# Editing a nanobody against a Gfo/Idh/MocA family oxidoreductase

The target is a Gfo/Idh/MocA family oxidoreductase from Varibaculum, possibly one domain of it.

Target sequence: MLKFGLLGAGRIGHVHAKTLAANPDASLEVVFDIRQEAADELAKKYGGRGVTDEKEIWDNPDIDAVIIGSPTPLHVPHIIAAAKSGKAALCEKPVAMETAKVEELREALKGLDPTVMMGFNRRFDP

Starting nanobody, numbered sequentially rather than by an antibody scheme: EVQLVESGGGVVQPGGSLRLSCAASGSIFSIYRAAWYRQAPGKQRELVALINNPGRSKSADSVKGRFTISRVNAKDTVYLQMNSLRPEDTALYYCYMYRIVRLRRDGYWGQGTLVTVSS

Co-folded model of the target and the binder:
Amino acid sequence: MLKFGLLGAGRIGHVHAKTLAANPDASLEVVFDIRQEAADELAKKYGGRGVTDEKEIWDNPDIDAVIIGSPTPLHVPHIIAAAKSGKAALCEKPVAMETAKVEELREALKGLDPTVMMGFNRRFDP
Amino acid sequence: EVQLVESGGGVVQPGGSLRLSCAASGSIFSIYRAAWYRQAPGKQRELVALINNPGRSKSADSVKGRFTISRVNAKDTVYLQMNSLRPEDTALYYCYMYRIVRLRRDGYWGQGTLVTVSS
């Protein structure tokens, strides 16, 4: 069973949390949003605990993977943080709006062994 | 292709200490996450402690403050330092190492090492 962290408790975060809750091979452990109430509401509905400090995900060795449902400017930083904390990342498209940001990601991932899934949820959501 | 060999188990009195070792072979140790599990007679296997690739660790509540997991990548080895041992810590202790491949845990178990805490 894979243990997930979720970055973002907005509309897209709720879609992903619902998909995780329907998958017997996955569990939602921690939900991050800068809004405590939003993180708590999603966690109460789909599982896990709500937090407002994303270090609660990065520093938690029990979490295997993250779903990145944050705003697009945060996708590259979040993918890098996941790779550096030893976690697989599932990221919404687009990964970035600019070619320079995509190149920054490639450079930051050199020497790491990340699993990154783009345009995700074919395994979790039709 | 990865083989795990545990050692360090044995018989110890309550309040004593043991250090378990798990040596890995056959692969790049540094990309694996590691854990110790235990199984007492008549109980399900339970997580004792885990340590991820960057070296952050967590111990189960039942052993928090008494057991510490650590890793030495240069030696391809994971350790479990067990202090203030109690009779309820008697179990077969298993090393487990894994990585995430295609959104699945791809891992290896050791054969286990027996720890008996008894007067």

All structures and effects on binding described here are computed, not measured.

## CDR2 and its neighboring loops

What does Leu50Tyr do in the binder's CDR2?

Prediction: It scores below the starting design, which remains the baseline. Leu50 rests against target Pro61 and Asp62, whereas the tyrosine design cannot be placed confidently. The aromatic ring may be too bulky here.

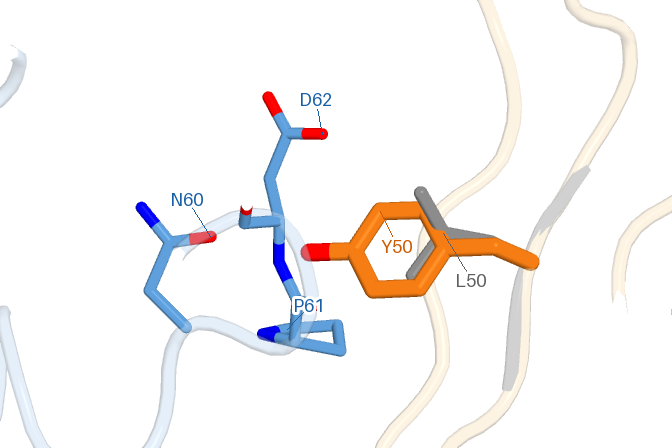
Leu50Tyr, overlaid on the earlier pose near target Asn60, Pro61 and Asp62, with the old side chain gray, the new one orange and target residues blue. The close-ups each come from a single predicted structure, whose polar contacts are dashed; the text counts only contacts that most of the models share.

How do binder edits Arg33Lys, Lys58Ser and Arg102Asn fare together?

Prediction: The calculation favors them, making this the baseline. Lys33 keeps arginine's salt bridge to target Asp64, but its backbone hydrogen bonds move from target Asp64 and Gly86 to Pro61 and Ile63. Ser58 hydrogen-bonds to target Asp62, which lysine only grazed. Asn102 brushes target Met117, where arginine had no stable partner. The new hydrogen bonds may help, but no single edit can be credited.

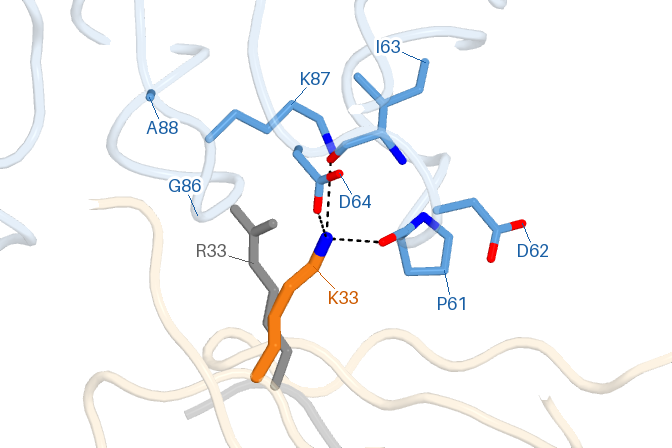
Arg33Lys beside target Pro61, Ile63, Asp64 and Gly86.

What follows from Arg99Tyr in the binder's CDR3?

Prediction: The design scores far below the baseline and has no reliable pose. Arg99 has no persistent target contact in the baseline, so the contacts leave this drop unexplained.

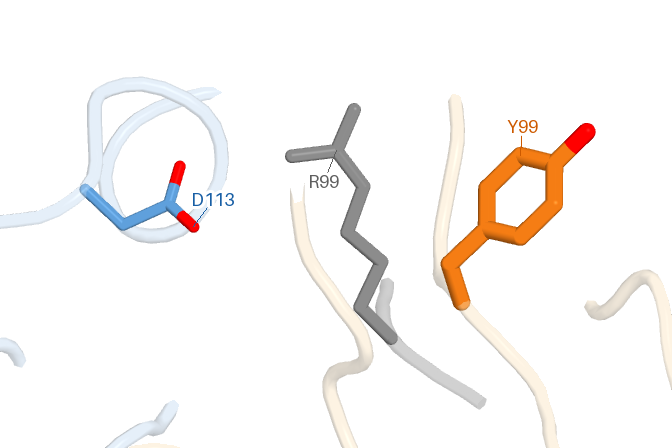
Arg99Tyr near target Asp113.

What happens with Leu50Pro in the binder?

Prediction: It is strongly disfavored. Leucine's packing near target Pro61 gives way to an uncertain pose. Proline lacks a backbone NH and restricts the chain, which may distort this strand.

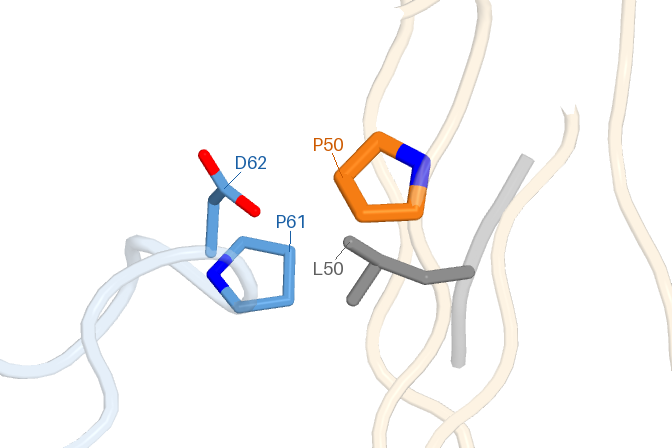
Leu50Pro near target Pro61 and Asp62.

How does the binder respond to Asn52Asp?

Prediction: This design scores above the baseline and replaces it. Asn52 only skims target Pro61 and Ser85, while Asp52 packs against Pro61. Elsewhere, binder Arg99 gains a salt bridge to target Asp113, and binder Pro54 loses its packing with target Gly86. Since the two side chains are similar in size, the gain may reflect a shift in how the binder sits.

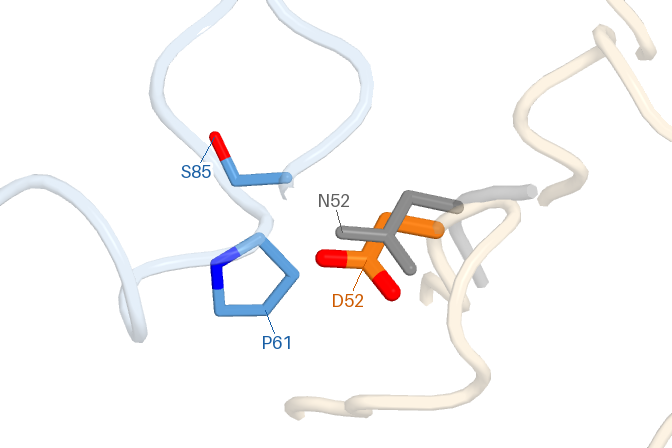
Asn52Asp beside target Pro61 and Ser85.

## CDR3 and the CDR2 turn

What comes of pairing binder edits Pro54Val and Ile100Val?

Prediction: The pair is favored and becomes the baseline. Val54 lies against target Ser85, as proline did. The shorter Val100 keeps target Leu2 and Ala88 but lets go of Asp64, against which binder Tyr98 now packs. Binder Arg105 gains a hydrogen bond to the target's Met1 backbone, while the Arg99 salt bridge disappears. Trimming position 100 may make room for neighbors, though the edits are not separated.

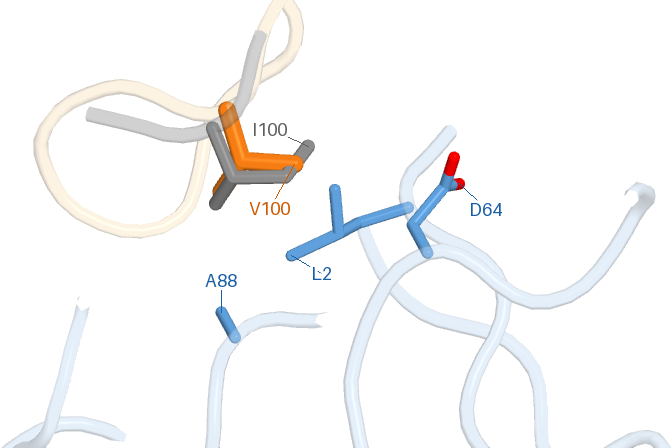
Ile100Val beside target Leu2, Asp64 and Ala88.

How do Arg56Ile and Val100Thr affect the binder?

Prediction: Together they score far below the baseline, with no dependable pose. Arg56 packs against target Asp59 and Pro61 and forms a salt bridge with Asp59, which isoleucine cannot do. Threonine brings a hydroxyl to where Val100 meets the nonpolar target Leu2 and Ala88. Either change could be costly.

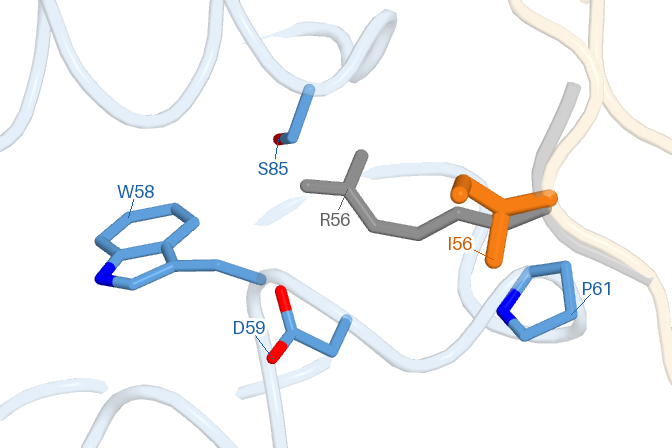
Arg56Ile, overlaid on the earlier pose near target Trp58, Asp59, Pro61 and Ser85.

What if the binder takes Asn53Tyr, Ser58Ile and Arg105Tyr?

Prediction: The calculation strongly disfavors the combination. Tyr53 packs against target Gly86, which asparagine only brushed. Ile58 trades serine's hydrogen bond to target Asp62 for packing on Pro61. Tyr105 keeps the hydrogen bond to target Met1, packs against Met1, Leu2 and Asp64, and removes a positive charge near target Lys3, but the Asp64 salt bridge becomes a hydrogen bond.

Binder Val100 regains target Asp64, while binder Tyr98 loses it and binder Val54 loses target Ser85. The added packing may not repay the lost polar contacts, though no edit can be singled out.

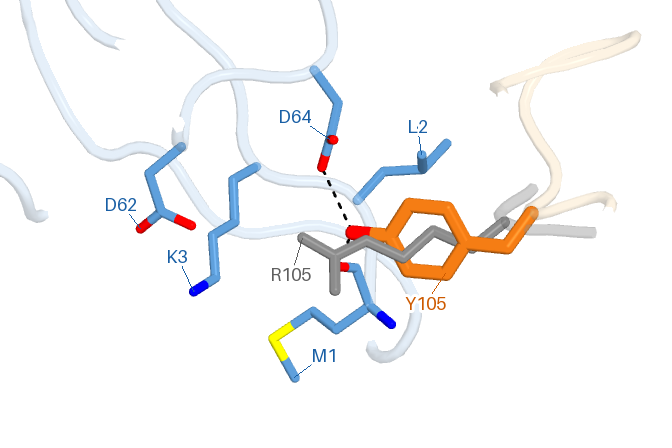
Arg105Tyr beside target Met1, Leu2, Lys3 and Asp64.

## Around target Pro61 and Gly86

What is the effect of Lys33Ile in the binder's CDR1?

Prediction: It scores far below the baseline, and its placement is uncertain. Lys33 pairs with target Asp64 and hydrogen-bonds to the Pro61 and Ile63 backbone. Isoleucine's side chain can do neither, suggesting that this site needs a long, positively charged donor.

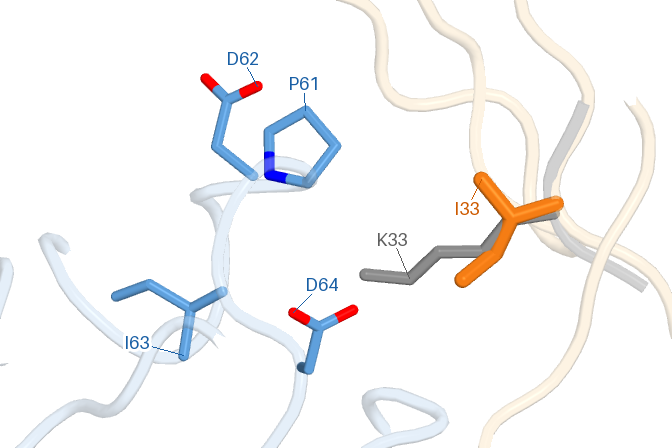
Lys33Ile near target Pro61, Ile63 and Asp64.

Where does binder edit Asp52Ile leave the design?

Prediction: It scores far below the baseline. Asp52 sits against target Pro61, but no convincing pose emerges with isoleucine. A branched, nonpolar side chain may fit poorly where the small, polar asparagine and aspartate are accommodated.

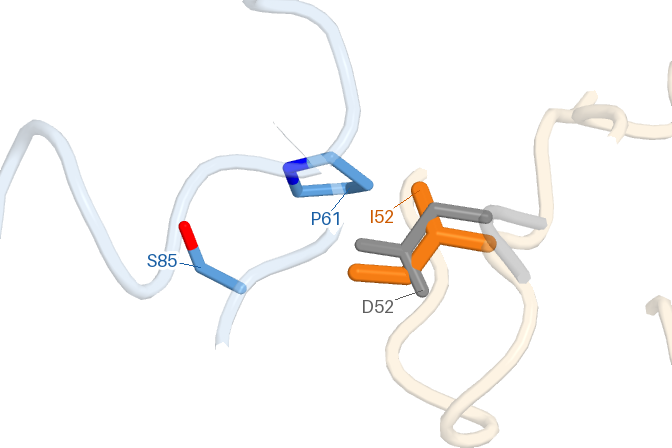
Asp52Ile, overlaid on the earlier pose near target Pro61 and Ser85.

What does Ser57Thr do in the binder?

Prediction: It scores about level with the baseline and is not kept. Both residues only graze target Pro61, so the extra methyl group probably has little to engage.

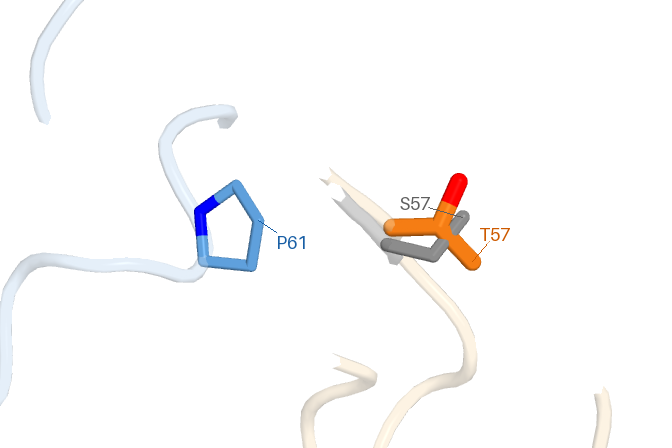
Ser57Thr near target Pro61.

How does binder edit Asn53Thr fare?

Prediction: It is favored and gives a new baseline. Threonine, like asparagine, makes only glancing contact with target Gly86. Farther away, binder Arg105 no longer lies close to the like-charged target Lys3. That relief may contribute, but the local contacts do not explain the gain.

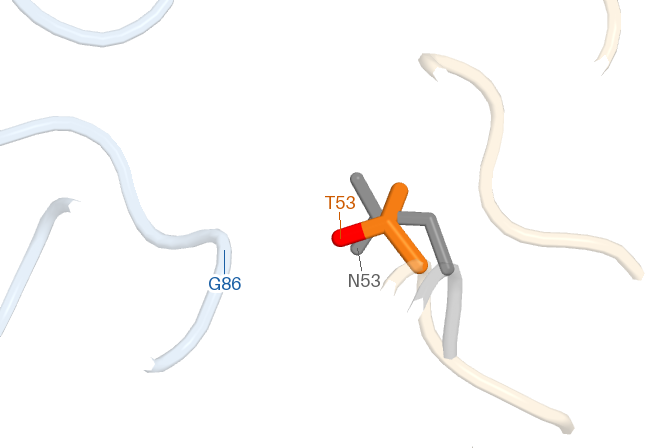
Asn53Thr near target Gly86.

What results from Asp52Glu with Arg104Lys in the binder?

Prediction: The pair is strongly disfavored and yields no trustworthy pose. Both edits preserve charge. In the baseline, Asp52 packs against target Pro61 while Arg104 just brushes target Leu2, making position 52 the likelier cause.

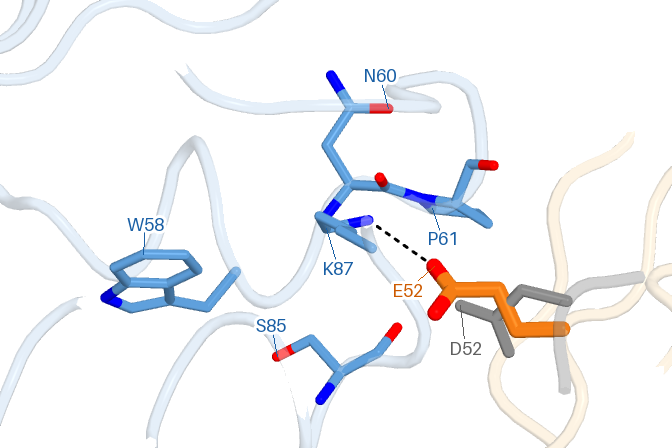
Asp52Glu near target Asn60, Pro61, Ser85 and Lys87.

What does the binder's Asp52Glu do alone?

Prediction: It also scores far below the baseline, again without a settled pose. This edit suffices for the drop, leaving the effect of Arg104Lys unknown. Glutamate is one methylene longer than aspartate, so space beside target Pro61 appears tight.

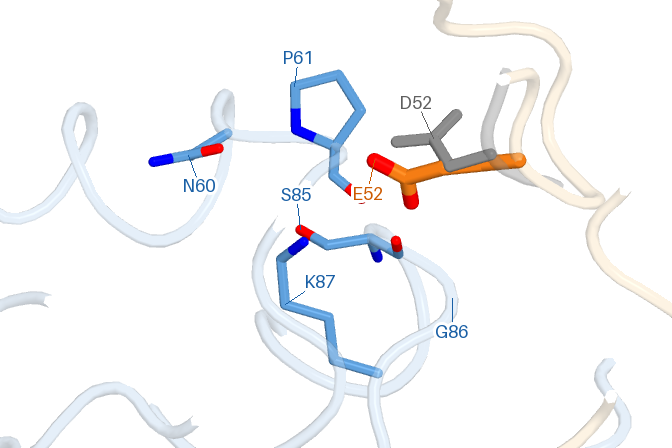
Asp52Glu near target Pro61, Ser85, Gly86 and Lys87.

## The CDR2 strands and the CDR3 tip

How do binder edits Leu50Met and Arg105Lys compare with the baseline?

Prediction: The design scores below it. Met50 keeps leucine's contact with target Pro61 and adds Asp62. Lys105 retains the hydrogen bond to target Met1 and packs against Leu2, but loses the Asp64 salt bridge, perhaps because lysine is shorter. Binder Val100 also loses target Ala88. These losses may explain the result, although neither edit is isolated.

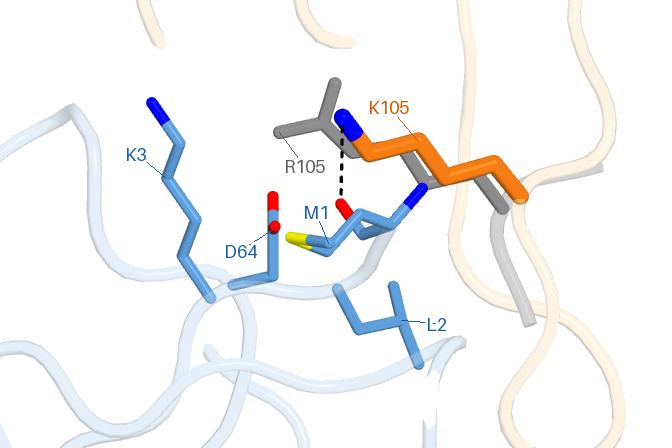
Arg105Lys beside target Met1, Leu2, Lys3 and Asp64.

What happens when the binder carries Ser58Asn and Leu103Gly?

Prediction: The calculation strongly disfavors this design and cannot position it reliably. Asparagine may be too long to reproduce serine's hydrogen bond to target Asp62. Glycine removes the side chain that packs against target Leu90 and may loosen CDR3. Either could be responsible.

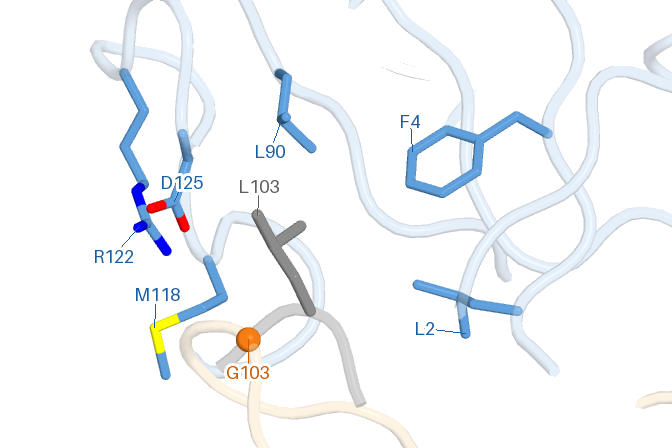
Leu103Gly, overlaid on the earlier pose near target Leu2, Phe4, Leu90 and Met118.

## The whole interface

The best design carries Arg33Lys, Asn52Asp, Asn53Thr, Pro54Val, Lys58Ser, Ile100Val and Arg102Asn. It scores far above the start, with a moderately confident predicted interface.

Final sequence: EVQLVESGGGVVQPGGSLRLSCAASGSIFSIYKAAWYRQAPGKQRELVALIDTVGRSSSADSVKGRFTISRVNAKDTVYLQMNSLRPEDTALYYCYMYRVVNLRRDGYWGQGTLVTVSS

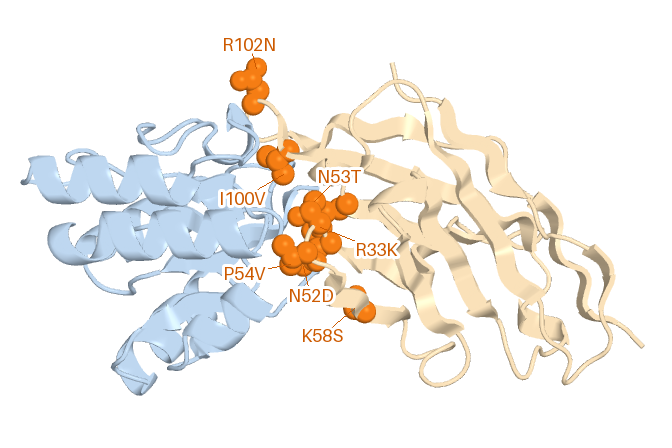
The final complex, with the target pale blue, the binder pale orange and side chains that differ from the start as orange spheres.

The predictions favor positive charges and hydrogen-bond donors facing the target's acidic residues. Binder Lys33, Arg105 and Tyr98 converge on target Asp64, and binder Ser58 meets target Asp62. Binder Arg56 pairs with target Asp59, and binder Arg99 with target Asp113, a bridge that comes and goes between designs.

Around target Pro61, they favor leucine at binder position 50 and a short aspartate at 52, with threonine nearby at 53. Aliphatic side chains supply further packing: binder Val54 against target Ser85, Val100 against target Leu2 and Ala88, and Leu103 against target Leu90.

In the binder, the predictions argue against tyrosine or proline at 50, isoleucine or glutamate at 52, and removing the charge at 33 or 99. They also discourage replacing Arg56, Ser58, Val100, Leu103 or Arg105, although that evidence comes only from combined edits.